# Refining a minibinder against a ricin B lectin domain protein

The target is the ricin B lectin domain-containing protein from Steccherinum ochraceum.

Target sequence: MTTQTGIIPTGTYVLTNVGASNIAALLDGNDGTPVTGEVNEQTNKGKWIVERLSNNNYTFKNFEYPSRYANVGNRPGTGVNVQGKPGPTQYVVQETRETGKYTIKPVDADPIWGLPDTHTGTPVELRTSFGDKSNWWVFTK

Starting binder sequence: NNASLENLSPEEREKELAERAEFDKIFDVIKAKFKEVMASDGKMSFDDAEKEMLKIIKNASPHDQKFLKLELVQWRKLYEKKMRELAQ

Predicted complex (target, then binder):
């Protein structure tokens, strides 16, 4: 088996959680609204403008609410929610041992985006297990 | 979407799926050991559990061992954080 080599190009994507099957969505444009796991209804709320920066880090801007970025604040750590905020957090997007499946990690912290359960409305939060499929995401245009 | 599997022959795809299943089994076993250590509130040694987990990890392919060892690095950080909190 080869090492991970997948690079997500800049584009607009739906982010589907491998373990939960829910997608990451922002349900309103208010400051600090949590990004949540939702059923994919093919709405713009579940679409993300994913930009690969010149430093190879990523930002995630909501397609429906383009003034809102996925942001984990100044003290990212295990259990912190991903929220819609005016400014971005920068992320490392890394392919897992399974090609086509990715983790999303804040540049300055170890834990990664994940869903702790399969319920709609559950906030996406930072979680620690890299091998847990509930912390893996598929990027689909 | 199984784009990574599309470029494989049927035989290669079957082998890859078997390796993924084996990875999942190994991951579940070591995760259960880690949960037991964390629930012990310091009564079980992470160092001793890590030695056991590394023996189990050796059953994975060399590629998959890399990812399983990354788990141990993160789990040690969680363990050390919990031990600091218990010592307060």
């Amino acid at each position: 088996m080869t090492t991970q080599t997948g690079i997500i190009p800049t584009g607009t994507y739906v982010l589907t959680n491998v373990g939960a099957s829910n997608i990451a969505a922002l349900l309103d444009g208010n400051d600090g609204t949590p990004v949540t796991g939702e059923v994919n209804e093919q709405t713009n709320k579940g679409k993300w403008i994913v930009e690969r920066l010149s430093n190879n880090n990523y930002t995630f801007k909501n397609f429906e609410y383009p003034s809102r970025y996925a942001n984990v604040g100044n003290r990212p750590g295990t259990g912190v929610n991903v929220q819609g905020k005016p400014g971005p957090t920068q992320y490392v997007v890394q392919e897992t041992r399974e090609t086509g499946k990715y983790t999303i990690k804040p540049v300055d912290a170890d834990p990664i985006w994940g869903l702790p359960d399969t319920h709609t409305g559950t906030p996406v939060e930072l979680r620690t297990s890299f091998g847990d499929k509930s912390n893996w995401w598929v990027f689909t245009k | 979407n199984n784009a990574s599997l599309e470029n494989l022959s049927p035989e290669e795809r079957e082998k890859e799926l078997a390796e993924r299943a084996e990875f999942d089994k190994i991951f579940d076993v070591i995760k259960a050991k880690f949960k037991e250590v964390m629930a012990s509130d310091g009564k079980m040694s992470f160092d001793d559990a890590e030695k056991e987990m590394l023996k189990i990890i050796k059953n994975a392919s060399p590629h998959d061992q890399k990812f399983l060892k990354l788990e141990l690095v993160q789990w040690r950080k969680l363990y050390e954080k919990k031990m600091r909190e218990l010592a307060q």

All structures and binding effects described here come from computation, not from experiment.

## Step 1: Glu16Ser/Lys77Asn

In the starting binder, Glu16 on helix 1 forms a salt bridge with target Arg97, and Lys77 on helix 3 forms one with target Asp110. The variant ranks far lower, so the starting design remains the current lead. No reliable binding arrangement emerges. Short, neutral side chains cannot preserve these charge pairs, though either loss could be responsible.

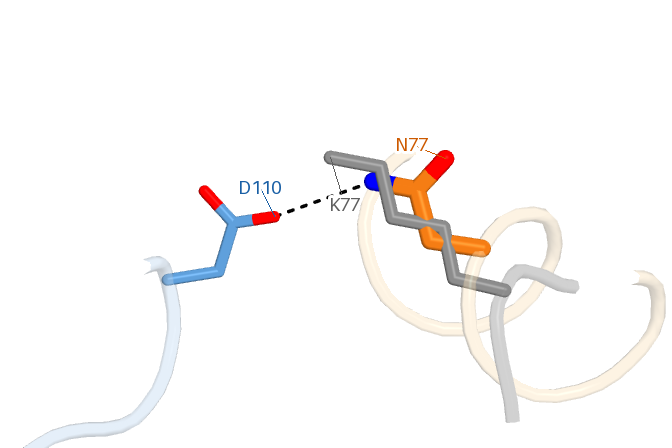
Lys77Asn beside target Asp110, with the old side chain in gray, the new one in orange and target residues in blue. The close-ups each come from a single predicted structure, whose polar contacts are dashed; some don't hold up in repeat predictions, and the text doesn't count them.

## Step 2: Glu19Ser/Phe27Tyr

On helix 1, Glu19 only grazes target Arg97, while Phe27 rests against target Gly131 and Asp132. The predicted effect is positive, and both replacements enter the current lead.

Ser19 hydrogen bonds to Arg97. Tyr27 still lies against Gly131 and adds a hydrogen bond to Asp132, while binder Trp75 gains one to target Ser129. The new hydroxyl groups probably suit these polar partners, but their contributions cannot be separated.

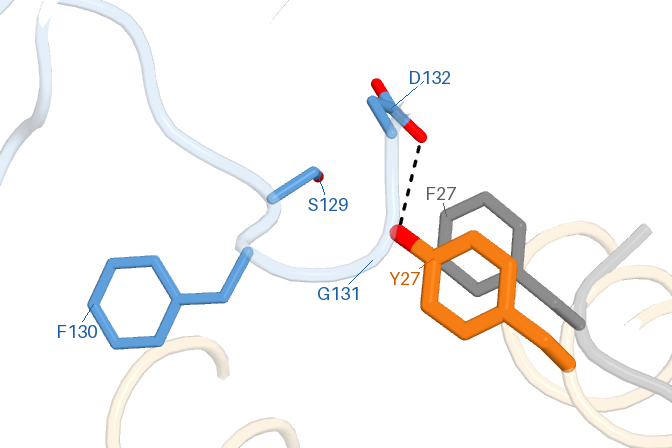
Phe27Tyr with target Ser129, Phe130, Gly131 and Asp132.

## Step 3: Ala3Ser/Arg20Ile

Ala3, in the binder's opening loop, brushes target Thr99. Arg20 on helix 1 lies against target Glu98 and forms a salt bridge with it, despite the like charges of target Arg97 and Lys101 nearby. This pair ranks far lower and is dropped. The binder cannot be placed with confidence, suggesting that the pairing with Glu98 outweighs the nearby repulsion.

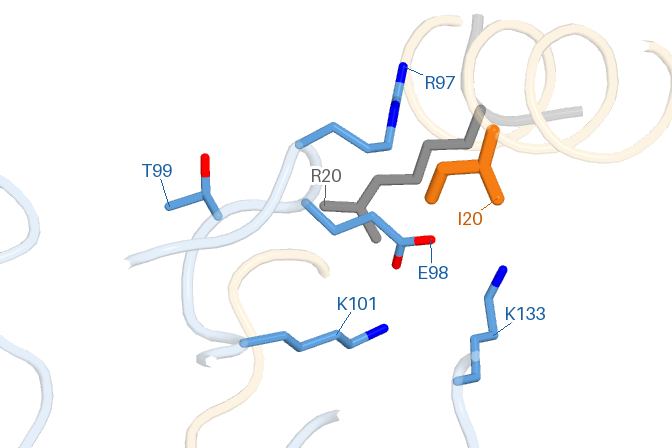
Arg20Ile with target Arg97, Glu98, Thr99, Lys101 and Lys133.

## Step 4: Ser19Thr/Leu78Asp

Ser19 hydrogen bonds to target Arg97, and Leu78 on helix 3 leans on target Thr128. The predicted effect is strongly negative, leaving the current lead unchanged.

Asp78 keeps touching Thr128 and hydrogen bonds to it, but Thr19 has no lasting partner. Arg97 loses its salt bridges to binder Glu16 and Asp64 and pairs with binder Asp24 instead. That rearrangement may cost more than the new bond supplies.

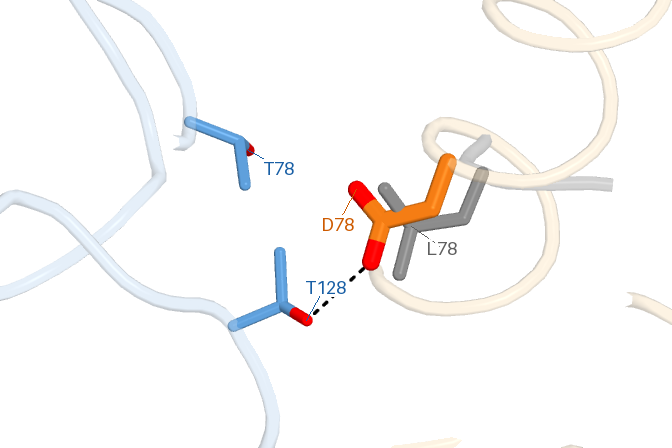
Leu78Asp with target Thr78 and Thr128.

## Step 5: Asn1His/Glu71Trp

The binder's terminal Asn1 has no persistent target contact. Glu71 on helix 3 sits against target Ser129 and Phe130 and hydrogen bonds to the backbone of Phe130 and Gly131. Ranking far lower, the variant is set aside. It yields no dependable complex, plausibly because a bulky indole cannot accept backbone hydrogen bonds as a carboxylate does.

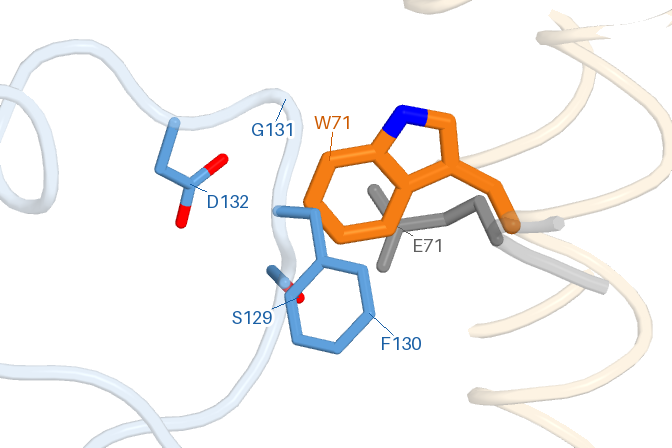
Glu71Trp, laid onto the earlier design's pose, with target Ser129, Phe130, Gly131 and Asp132.

## Step 6: Tyr27Gln/Gln74Asn

Tyr27 touches target Gly131 and hydrogen bonds to Asp132, while Gln74 on helix 3 contacts target Asp110 and Phe130. The current lead stays, as the predicted effect is large and negative. The variant's placement is uncertain. Losing the ring at 27 and shortening the reach at 74 could each weaken the fit.

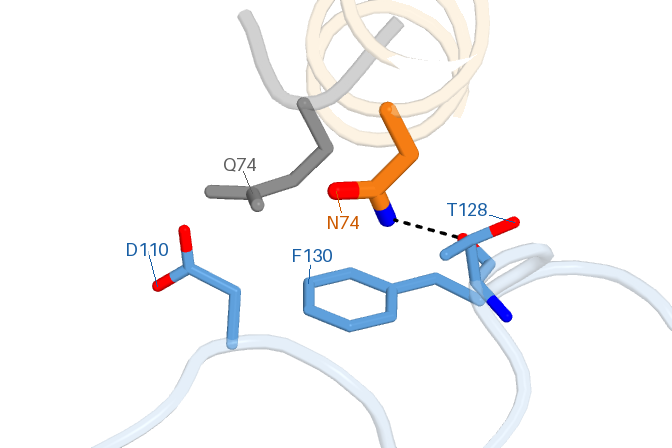
Gln74Asn with target Asp110, Thr128 and Phe130.

## Step 7: Leu78His

Leu78 rests on target Thr128. With histidine here, the design ranks higher and becomes the current lead.

His78 reaches target Thr78 as well as Thr128, and a polar ring may suit these threonines better than leucine does. Elsewhere, binder Ser4 engages target Thr99 and binder Leu70 meets target Phe130, although Tyr27 loses its hydrogen bond to the Asp132 side chain.

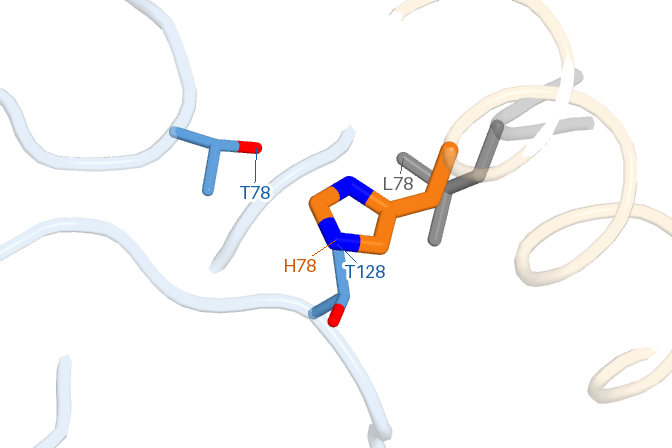
Leu78His with target Thr78 and Thr128.

## Step 8: Tyr27Leu/Lys31Leu

Tyr27 now lies against target Gly131 and hydrogen bonds to the backbone of Asp132. One turn along helix 1, Lys31 forms a salt bridge with that same aspartate. The double replacement ranks far lower and is discarded. No trustworthy binding mode appears, perhaps because leucines leave the target's carboxylate without a polar partner.

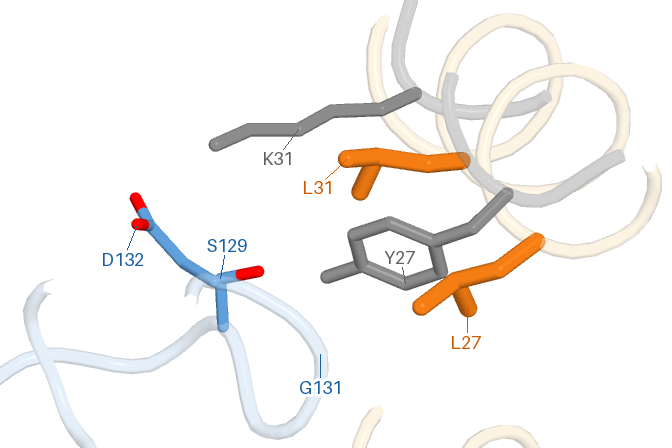
Tyr27Leu/Lys31Leu with target Ser129, Gly131 and Asp132.

## Step 9: Phe23Arg/Lys77Arg

Phe23 on helix 1 presses against target Arg97, and Lys77 pairs with target Asp110. The predicted effect is sharply negative, so neither replacement is kept.

Arg77 preserves the salt bridge, and Arg23 hydrogen bonds to the backbone of Arg97. However, the binder shifts, and its Glu16 loses the salt bridge to Arg97. Swapping a ring for a positive charge beside that arginine is the likelier cause.

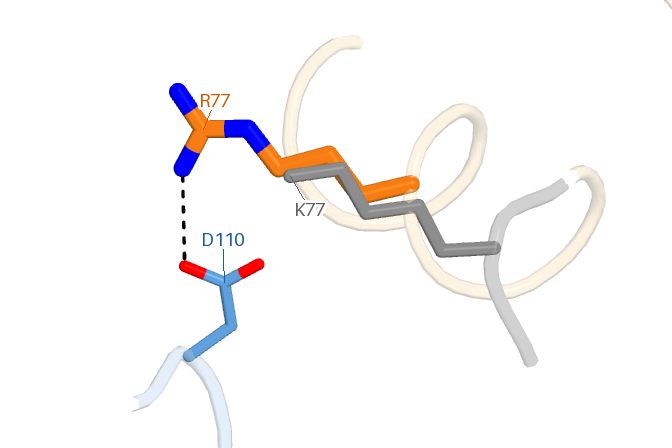
Lys77Arg with target Asp110.

## Step 10: Ser4Ala/Leu70Ile

Ser4 in the opening loop touches target Thr99 and hydrogen bonds to its backbone. Leu70 on helix 3 contacts target Phe130. This design ranks higher and takes over as the current lead.

Ala4 keeps the touch without the hydrogen bond, and Ile70 makes no consistent target contact. These local changes do not explain the gain. It may come indirectly, as binder Asp64 settles against target Arg97 and binder Phe67 against target Thr96.

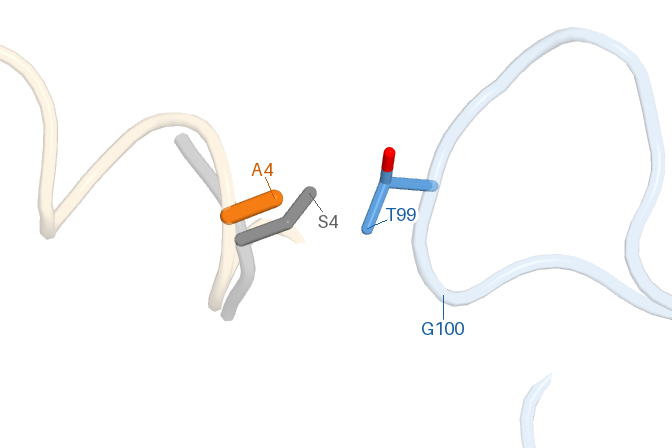
Ser4Ala with target Thr99 and Gly100.

## Step 11: Glu71Val

Glu71 still contacts target Ser129 and Phe130 and bonds to the backbone of Phe130 and Gly131. Valine has a negative predicted effect, and the current lead holds.

Val71 touches Phe130 but cannot make those hydrogen bonds, and binder Trp75 trades its bond to Ser129 for one to the backbone of target Thr128. Nonpolar contact seems an incomplete substitute for the carboxylate.

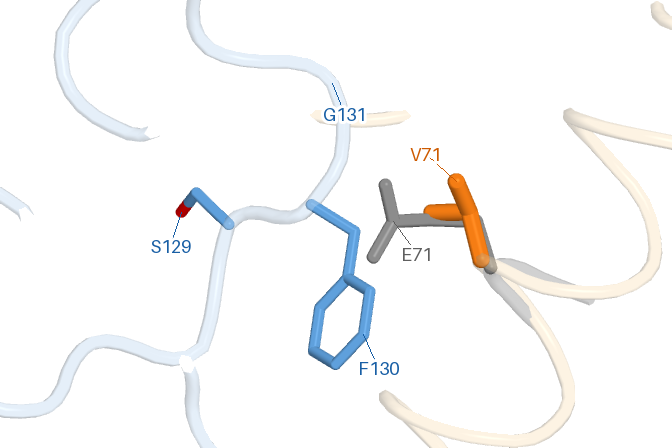
Glu71Val with target Ser129, Phe130 and Gly131.

## Step 12: Arg20His/Tyr27Lys

Arg20 pairs with target Glu98, close to target Arg97 and Lys101. Tyr27 lies on target Gly131 and hydrogen bonds to its backbone and to Asp132. The variant ranks far below the current lead and goes no further. Its position on the target is unresolved. Histidine is shorter than arginine and mostly neutral, while lysine lacks tyrosine's flat face, so either could be at fault.

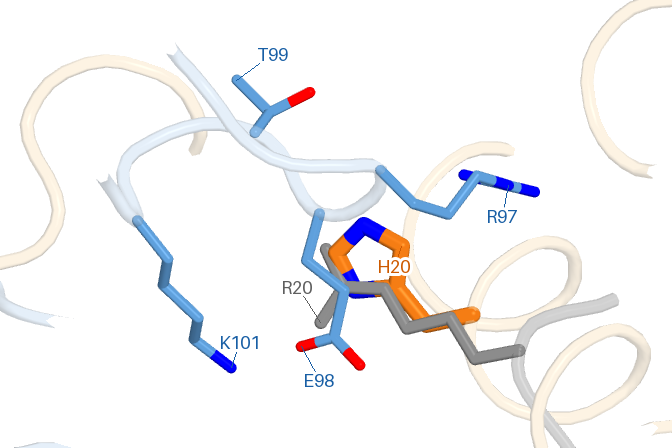
Arg20His with target Arg97, Glu98, Thr99 and Lys101.

## Step 13: Phe67Leu

Phe67 on helix 3 covers target Thr96 and Arg97. The predicted effect of leucine is strongly negative, so phenylalanine stays.

Leu67 reaches only Arg97, which loses its bonds to binder Glu16 and Ser19 and pairs with binder Asp24. The aromatic ring probably helps hold the arginine where its polar partners can reach it.

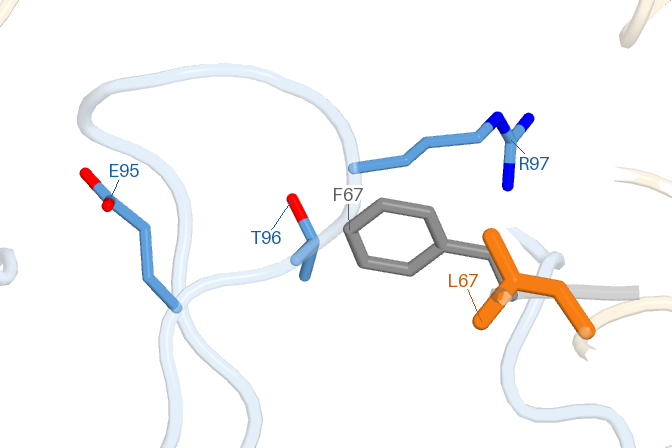
Phe67Leu with target Glu95, Thr96 and Arg97.

## Step 14: Ala4Ser/Asp64Asn

Ala4 touches target Thr99, while Asp64 on helix 3 lies against target Arg97 in a salt bridge. The variant ranks about level with the current lead, which is retained.

Ser4 regains its hydrogen bond to the Thr99 backbone, and Asn64 hydrogen bonds to Arg97. The charge at 64 may be dispensable, or the replacements may offset each other.

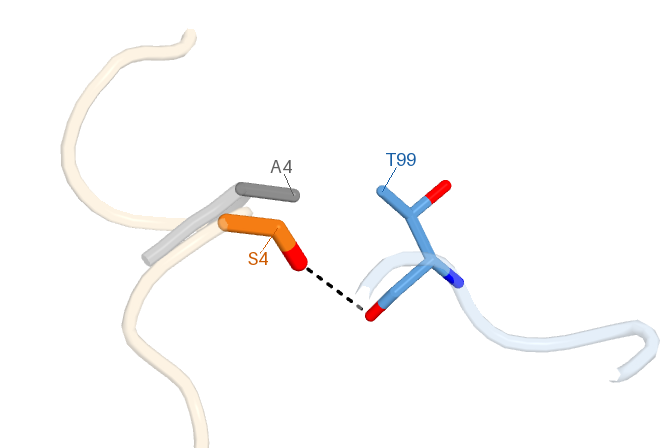
Ala4Ser with target Thr99.

## Step 15: Phe23Tyr/Glu71Asp

Phe23 rests on target Arg97, and Glu71 grips the target loop from Ser129 to Gly131. Together the replacements have a positive predicted effect and give a new current lead.

Tyr23 and Asp71 keep their predecessors' contacts, including the backbone hydrogen bonds at 71. Binder Phe67 now reaches target Phe130 as binder Gln74 leaves it, and Tyr27 moves against target Asp132, giving up its bond to Gly131. A shorter acid may seat the loop more snugly, though Tyr23 could equally contribute.

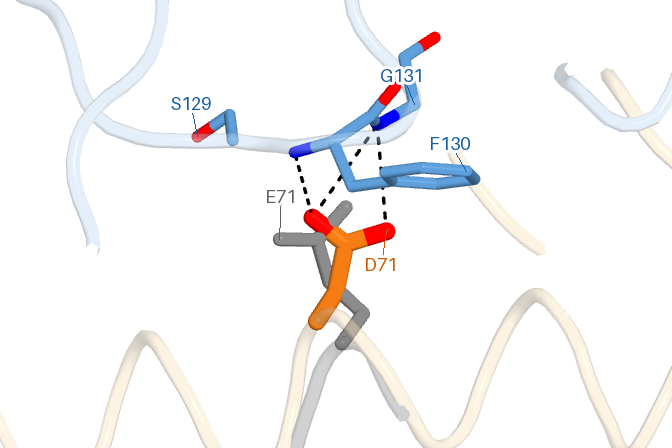
Glu71Asp with target Ser129, Phe130 and Gly131.

## Step 16: Ile70Leu/Asp71Lys

Ile70 now touches target Phe130, while Asp71 contacts target Ser129 and Phe130 and bonds to the backbone of Phe130 and Gly131. This variant ranks far lower, and the current lead stands. No convincing complex is predicted. Earlier leads accommodate Leu70, so suspicion falls on lysine, whose charged amine cannot accept hydrogen bonds.

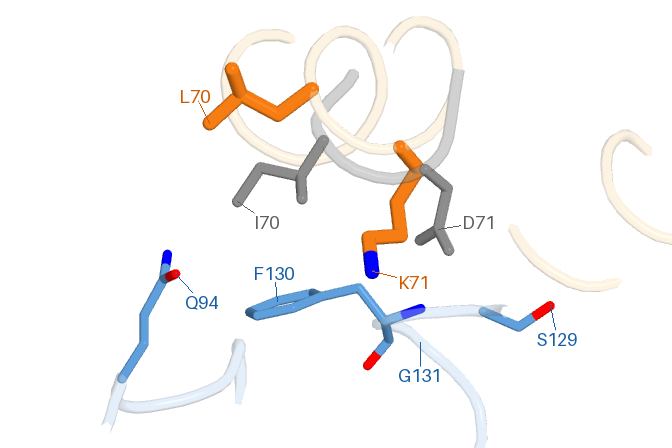
Ile70Leu/Asp71Lys, laid onto the earlier design's pose, with target Gln94, Ser129, Phe130 and Gly131.

## The resulting design

The best design overall comes from step 15 and carries Ser4Ala/Glu19Ser/Phe23Tyr/Phe27Tyr/Leu70Ile/Glu71Asp/Leu78His. It ranks far higher than the start, with a confidently predicted interface.

Final binder sequence: NNAALENLSPEEREKELASRAEYDKIYDVIKAKFKEVMASDGKMSFDDAEKEMLKIIKNASPHDQKFLKIDLVQWRKHYEKKMRELAQ

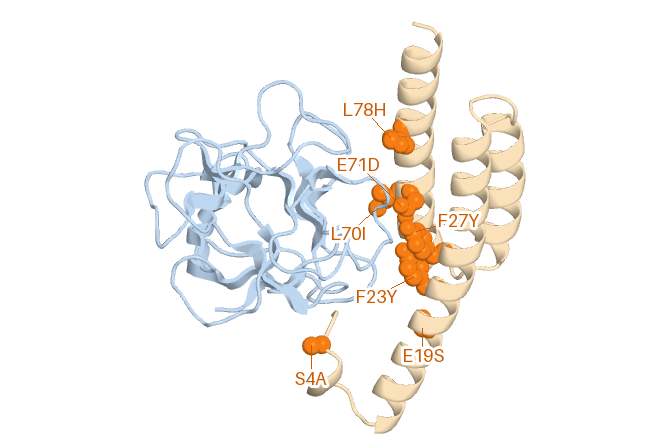
The whole final complex, with the target in pale blue, the binder in pale orange and side chains that differ from the start as orange spheres.

## What this target wants from a binder

Around target Arg97, the predictions favor aromatic rings at binder positions 23 and 67, supported by Glu16, Ser19 and an acid, or possibly an amide, at 64.

At the target loop from Ser129 to Asp132, they favor a carboxylate at binder position 71 to bond with the backbone, and a tyrosine at 27 to combine a flat surface with hydrogen bonding. Histidine is preferred at 78, against the target's threonines.

The favored design also keeps complementary charges: binder Arg20 with target Glu98, Asp24 with Lys133, Lys31 with Asp132 and Lys77 with Asp110. Evidence for these is less direct, since Asp24 is never replaced and the others change only alongside another residue.

The predictions argue most directly against leucine at 67 and valine at 71. Paired replacements also caution against removing the ring at 23 or 27, putting a bulky or positive side chain at 71, and stripping away the charges that face the target's acidic residues.